# Reading a minibinder's interface with HmoA

The surface this binder covers on HmoA, a heme-degrading monooxygenase from Actinomycetes, is a helical stretch rich in glutamate and arginine, with small nonpolar patches on the neighbouring loops. The 94-residue minibinder lays two helices across it.

The target sequence: MILEVALIDIRPGEEEAFAAAYRKAHPIVRGTPGFRSIRMTRGVESPSRFVLLVEWDSVEAHLENFRASERFNEWRGLIGQYFAGPPLVEHFTDVPTDA

The starting binder: DYNVNGPAPPPGHPDYVRYLIASLRPARRQLRRLAQQYRDAVQARRAVEAAAGDGDEDAEIMILVHQGEERDTIAVAQHIRRRIREFRRRMRAA

The predicted pose of the binder on its target:
Amino acid sequence: MILEVALIDIRPGEEEAFAAAYRKAHPIVRGTPGFRSIRMTRGVESPSRFVLLVEWDSVEAHLENFRASERFNEWRGLIGQYFAGPPLVEHFTDVPTDA
Amino acid sequence: DYNVNGPAPPPGHPDYVRYLIASLRPARRQLRRLAQQYRDAVQARRAVEAAAGDGDEDAEIMILVHQGEERDTIAVAQHIRRRIREFRRRMRAA
């Protein structure tokens, strides 16, 4: 399991329009092979800052099945107009804990 | 007919070479899509640059957004090219 983390800064005043666009767009991501879960979060201290969290089977599932696909074009076309800068996107794995 | 989205068969499995061959086809298609995405991002950035006046802050933001997409698209294409080289290497060894 891999966690994609996307830091998305949104133009001030367009946060609600972005959230509405995300609600329409998120099924596009959900339909991707290797997708596990998606959650969009909004900053408390910085309300124009959002963090998108997507779980994938692997980095390859994200990059090959979604990012390199027509699904990405649809997704980007619905949400990209609201960006205040390029999103920062990285992948993370769990830091193990003793149970 | 081989499901490339499923678990890879181990080396020596009867479907191993079929799996490797079948994995190249979608990877090449993905590279073509990424090449088009790159060209579209470059075109979009240049259109913004051509239309922008001096000090246009909205244009500056969109230029940075398109430049970010250009860099990201290149990085993903490099990843897929590495995967193709890996598949070809495994095919030669099989």

All structures and binding effects here are computed, and it would take experiments to confirm them. Each variant is compared with the working design, the best-ranked sequence so far. Substitutions are always in the binder.

## The two helices

What does tyrosine do in place of Val65, which rests on the target's Phe83 and Gly85? Computed binding goes down. The tyrosine keeps target Phe83 but trades Gly85 for Arg76, suggesting that the ring fits this loop less well.

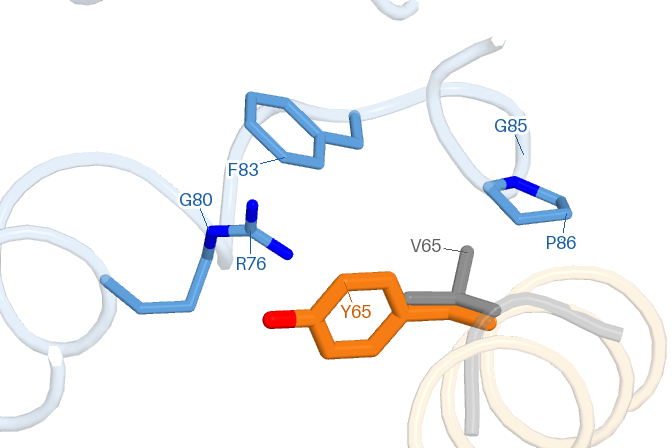
Tyrosine (orange) in place of Val65 (gray), with target Arg76, Phe83 and Gly85 in blue. Here and below, any dashes link polar atoms that lie close in one sampled model; only those that persist from model to model count as bonds in the text.

How about tryptophan in place of Asp72, which forms a salt bridge with target Arg67, and isoleucine in place of Val76, which contacts target Leu63 and Arg67? The variant ranks far worse. It cannot be placed reliably on the target, so contacts offer no explanation.

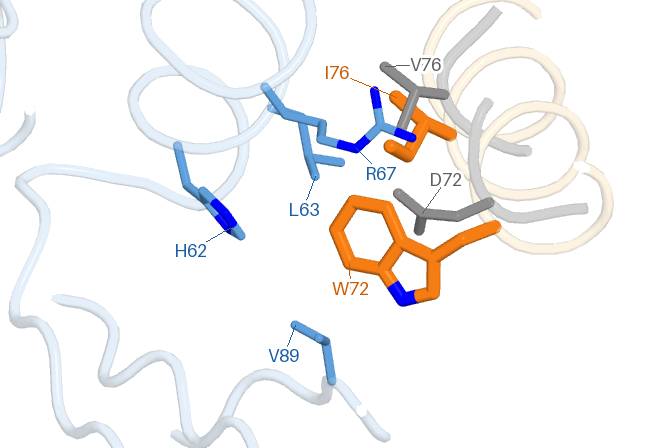
Tryptophan at 72 and isoleucine at 76, with target Leu63 and Arg67.

What follows from leucine in place of Arg33, which only grazes the target's Ala68, Ser69 and Glu70? Computed binding goes up, and this becomes the working design. Leucine settles against all three, probably because a compact nonpolar side chain lies there more readily than a long, charged one.

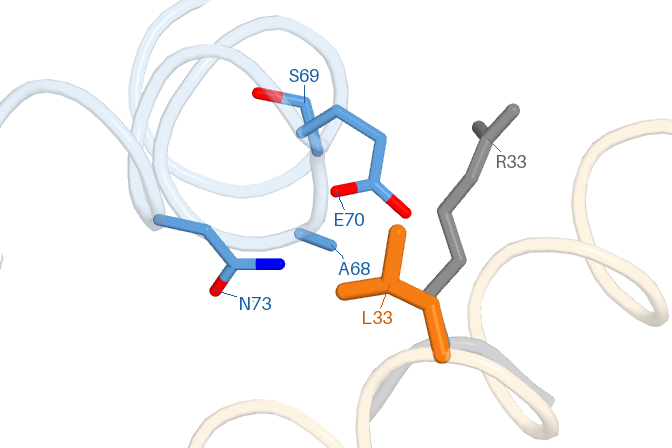
Leucine in place of Arg33, with target Ala68, Ser69 and Glu70.

What about glutamine in place of Pro26, which has no lasting target contact, and aspartate in place of Glu69, which pairs with target Arg76? The variant is predicted to bind more tightly, and both substitutions carry forward. Aspartate keeps the salt bridge, Gln26 finds no steady partner, and binder Asn5 now meets target Pro33. Either substitution could be responsible.

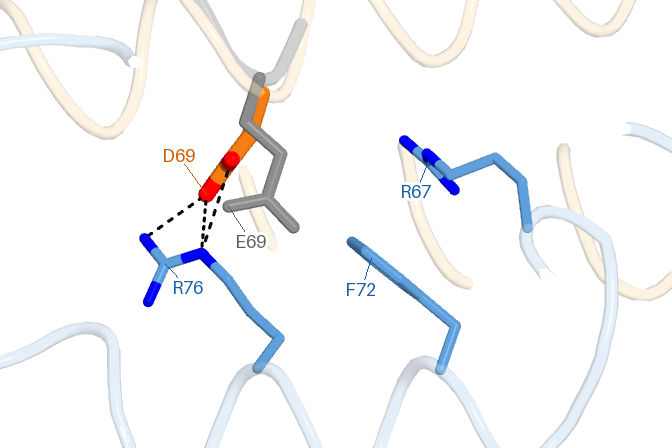
Aspartate in place of Glu69, with target Arg67, Phe72 and Arg76.

## Hydrogen bonds to the target's helices

Binder Gln37 hydrogen-bonds to target Arg67 and Asn73. What happens with histidine in its place, plus leucine in place of Val65 on the target's Phe83 loop? Computed binding drops sharply. Leucine adds target Pro86, but histidine loses the hydrogen bonds and binder Leu33 leaves target Ala68. The missing bonds are the likelier cause.

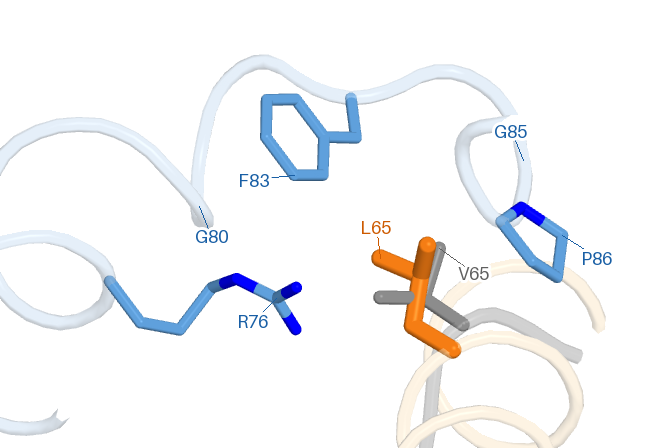
Leucine in place of Val65, with target Phe83, Gly85 and Pro86.

How does aspartate fare in place of His79, which touches target Leu63 and hydrogen-bonds to target Glu64? It ranks far worse. Aspartate hardly reaches Leu63, although binder Val76 picks up that contact. It probably suffers from losing the bond and bringing negative charge near a glutamate.

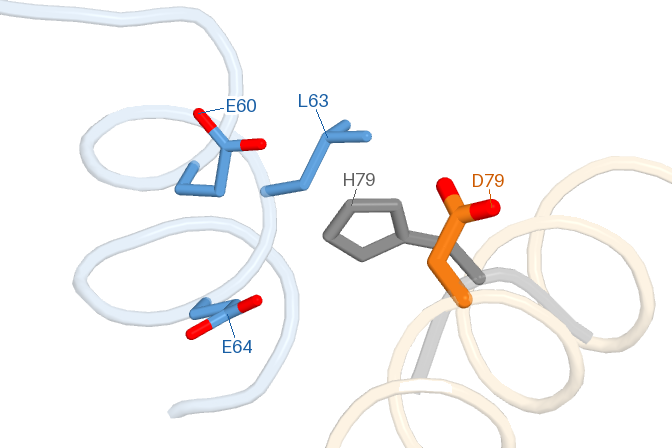
Aspartate in place of His79, with target Glu60, Leu63 and Glu64.

## Around the target's Phe83 loop

What comes of alanine in place of Val65, on target Phe83 and Gly85, with valine in place of Ile80, on target Glu64? The variant is predicted to bind more weakly. Alanine only skims the loop and Val80 has no steady contact, so both may be too short.

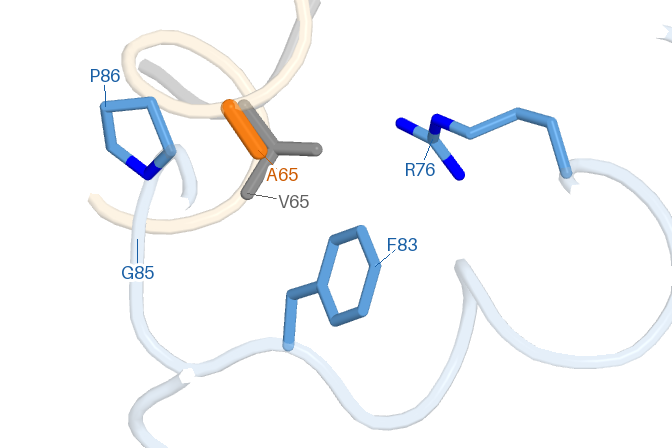
Alanine in place of Val65, with target Phe83, Gly85 and Pro86.

And tryptophan in place of Leu64 with histidine in place of Gly68, where both originals just brush target Pro86? Computed binding is essentially unchanged, so the working design stands. Both new residues and binder Val65 lie against Pro86, and tryptophan also covers target Gly85. Extra contact here seems to add little.

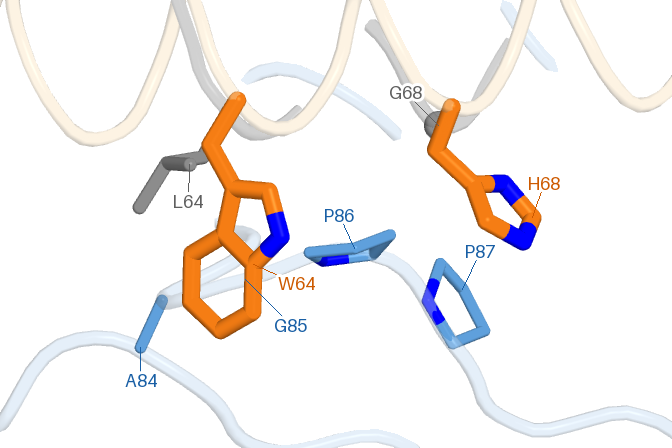
Tryptophan at 64 and histidine at 68, with target Gly85 and Pro86.

What about methionine in place of Val65 and histidine in place of Ile80, again on the target's Phe83 loop and Glu64? This pair ranks far worse. Those contacts survive, methionine adds target Pro86 and binder Val76 gains target Leu63, while binder Asn5 loses target Pro33. These shifts do not readily explain so large a drop.

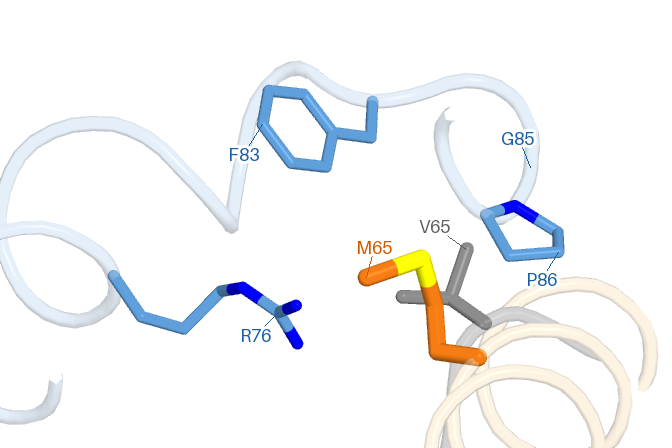
Methionine in place of Val65, with target Phe83, Gly85 and Pro86.

How does the binder respond to phenylalanine in place of Leu34, which sits on target Ala68, and lysine in place of Leu64, at the fringe of target Pro86? Computed binding falls steeply. Phenylalanine adds target Arg67 and lysine stays peripheral, but binder Leu33 and Ile80 lose target Glu70 and Glu64, respectively. The ring may shift how the helices sit.

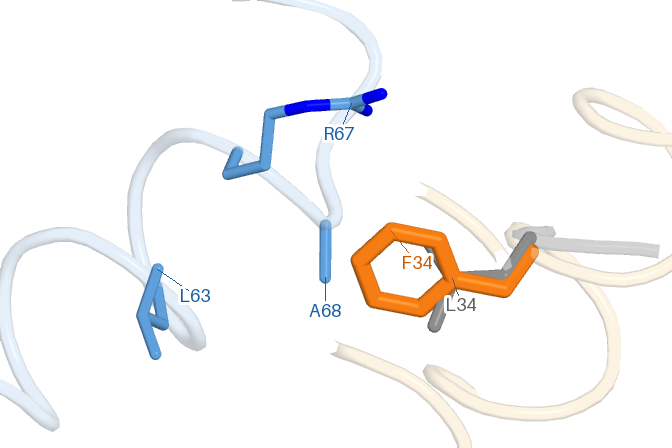
Phenylalanine in place of Leu34, with target Leu63, Arg67 and Ala68.

What if leucine in place of Val65, on the target's Phe83 loop, comes with tyrosine in place of His66, which grazes target Arg76? The variant ranks about the same and is not kept. Leucine again adds target Pro86, while tyrosine remains marginal. This apparent tolerance of leucine points to histidine at 37 as the earlier problem.

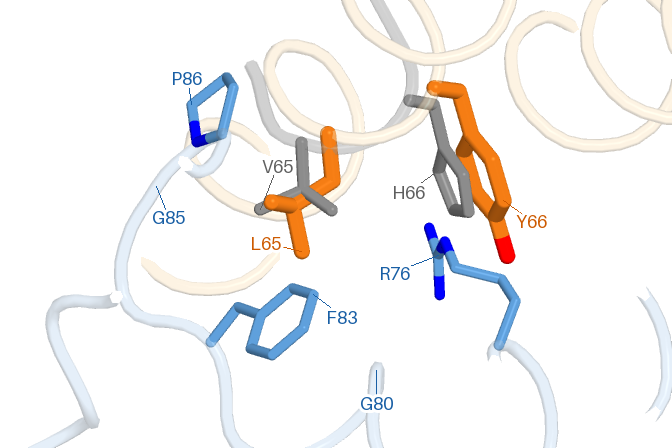
Leucine at 65 and tyrosine at 66, with target Arg76, Phe83 and Pro86.

## Around the target's Arg67 and Ala68

What is the effect of glutamine in place of Asp69, the partner of target Arg76, and glutamate in place of Val76, which leans on target Arg67? The variant is predicted to bind far more weakly. Glutamine touches target Phe72 and exchanges the salt bridge for a hydrogen bond, while glutamate lies against target Leu63, Arg67 and Ala68. Losing a charge pair and partly burying a carboxylate could both be costly.

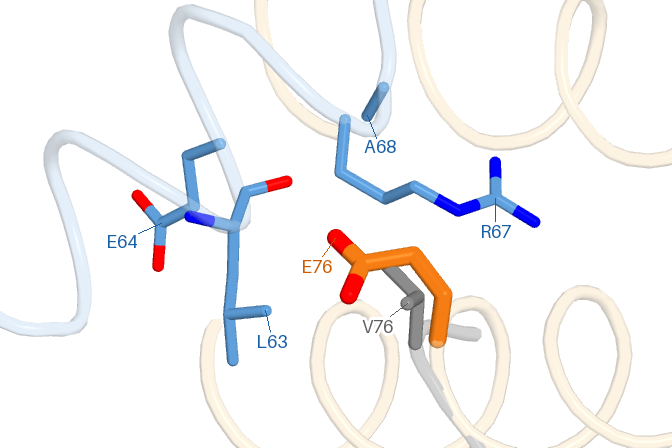
Glutamate in place of Val76, with target Leu63, Arg67 and Ala68.

How about phenylalanine in place of Leu33, which spans target Ala68 to Glu70, and methionine in place of Leu34, on Ala68? Computed binding holds level, and neither is adopted. Those contacts persist and methionine adds target Arg67, perhaps offset by binder Thr73 losing its hydrogen bond and binder Ile80 leaving target Glu64.

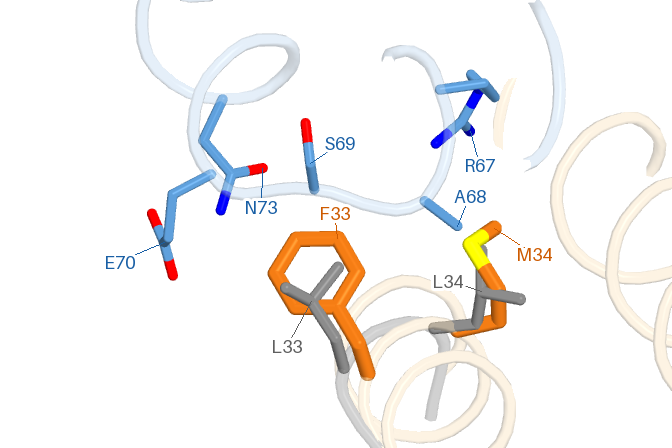
Phenylalanine at 33 and methionine at 34, with target Arg67 through Glu70.

What happens with glutamate in place of Asp69, paired with target Arg76, and isoleucine in place of Thr73, hydrogen-bonded to target Arg67? The ranking hardly moves, and the working design stays. The salt bridge remains, the hydrogen bond goes, and binder Val76 gains target Leu63. That bond appears dispensable in this setting.

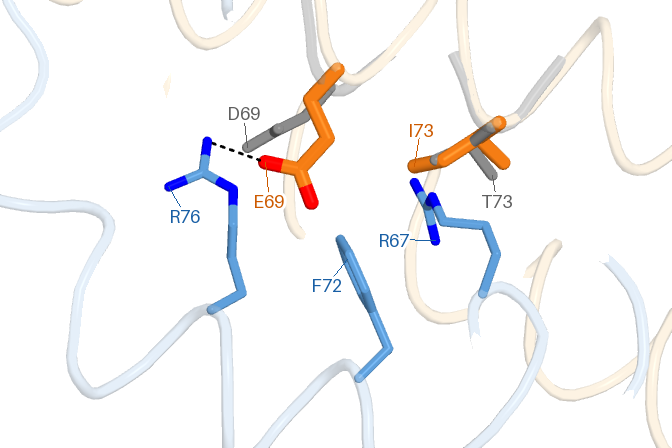
Glutamate at 69 and isoleucine at 73, with target Arg67 and Arg76.

What does phenylalanine in place of Leu34, on target Ala68, do alone? It ranks far worse, and no dependable bound structure emerges. Since the methionine variant held level, the trouble is plausibly the ring's rigid bulk.

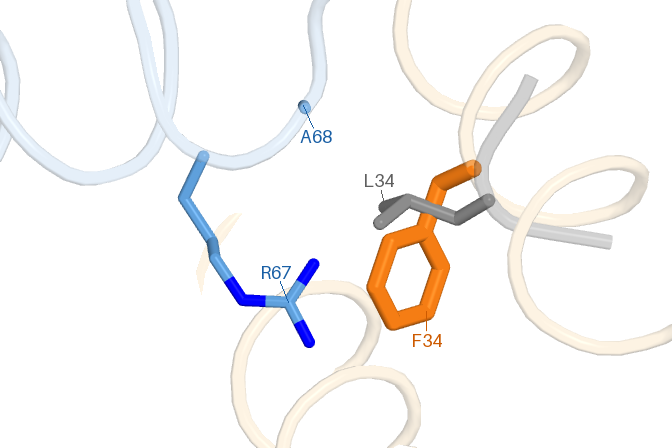
Phenylalanine in place of Leu34, with target Arg67 and Ala68.

And phenylalanine in place of Ala27, which lacks a steady contact, with isoleucine in place of Leu33, on target Ala68 to Glu70? Computed binding goes up, and both join the working design. Phenylalanine just brushes target Glu64, and isoleucine keeps only target Ser69. However, binder Gln37 gains a hydrogen bond to Ser69's backbone and binder Val76 meets target Leu63, so the pair may seat the helices better.

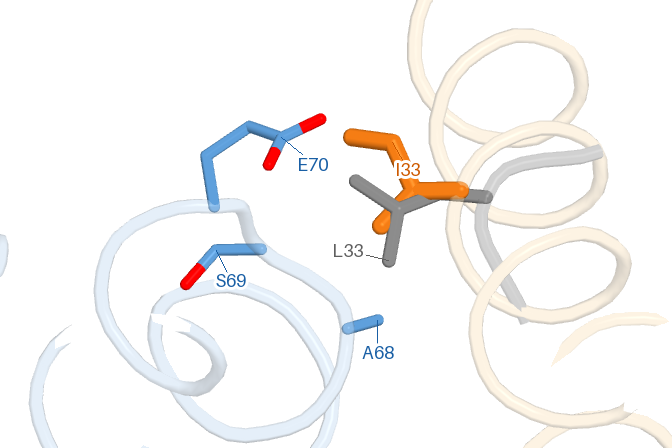
Isoleucine in place of Leu33, with target Ala68, Ser69 and Glu70.

## The target's Arg11 and Ala84

What comes of threonine in place of Asp58, salt-bridged to target Arg11, and methionine in place of Ile61, on target Ala84? Predicted binding is about the same, and neither is kept. Threonine loses the bridge, but methionine touches both target residues and binder Asp72 pairs with target Arg67, which may compensate.

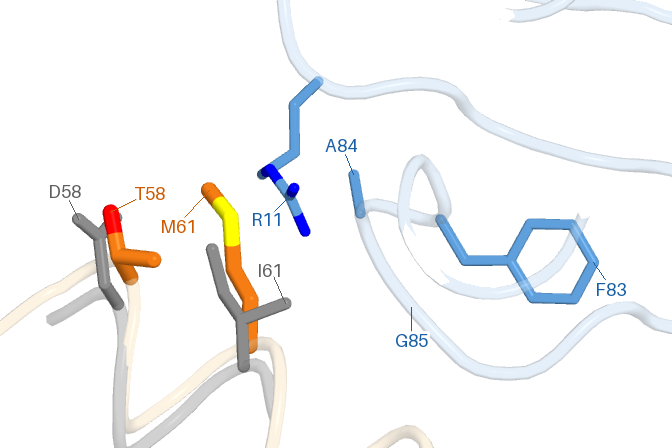
Threonine at 58 and methionine at 61, with target Arg11 and Ala84.

## The whole interface

The best design has glutamine in place of Pro26, phenylalanine in place of Ala27, isoleucine in place of Arg33 and aspartate in place of Glu69. It ranks far better than the start, with a confidently modelled interface.

Its sequence: DYNVNGPAPPPGHPDYVRYLIASLRQFRRQLRILAQQYRDAVQARRAVEAAAGDGDEDAEIMILVHQGDERDTIAVAQHIRRRIREFRRRMRAA

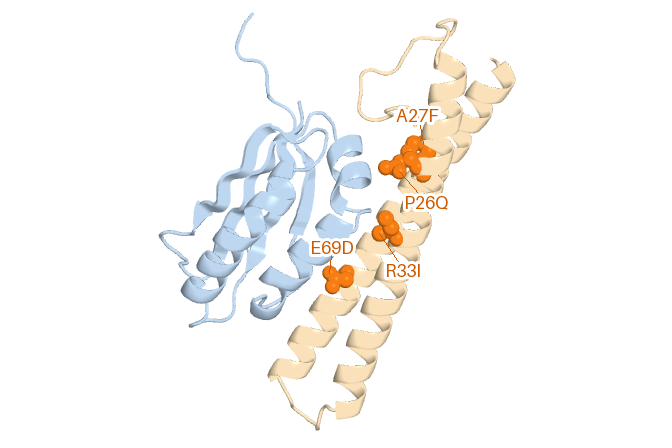
The final complex, with the target pale blue, the binder pale orange and the changed side chains as orange spheres.

On the binder's first helix, the predictions favor a nonpolar residue at 33, leucine at 34 against target Ala68, and glutamine at 37 for hydrogen bonds to target Arg67, Ser69 and Asn73.

On the second, they favor valine or leucine at 65 on the target's Phe83 loop, an acid at 69 opposite target Arg76, and valine at 76. Binder His79 and Ile80 meet target Glu64, as do binder Gln30 and Arg83, which were never varied.

They argue against arginine at 33, phenylalanine at 34, tyrosine at 65 and aspartate at 79. Histidine at 37, tryptophan at 72, glutamate at 76 and replacements for Ile80 also look risky, though that evidence comes only from paired substitutions.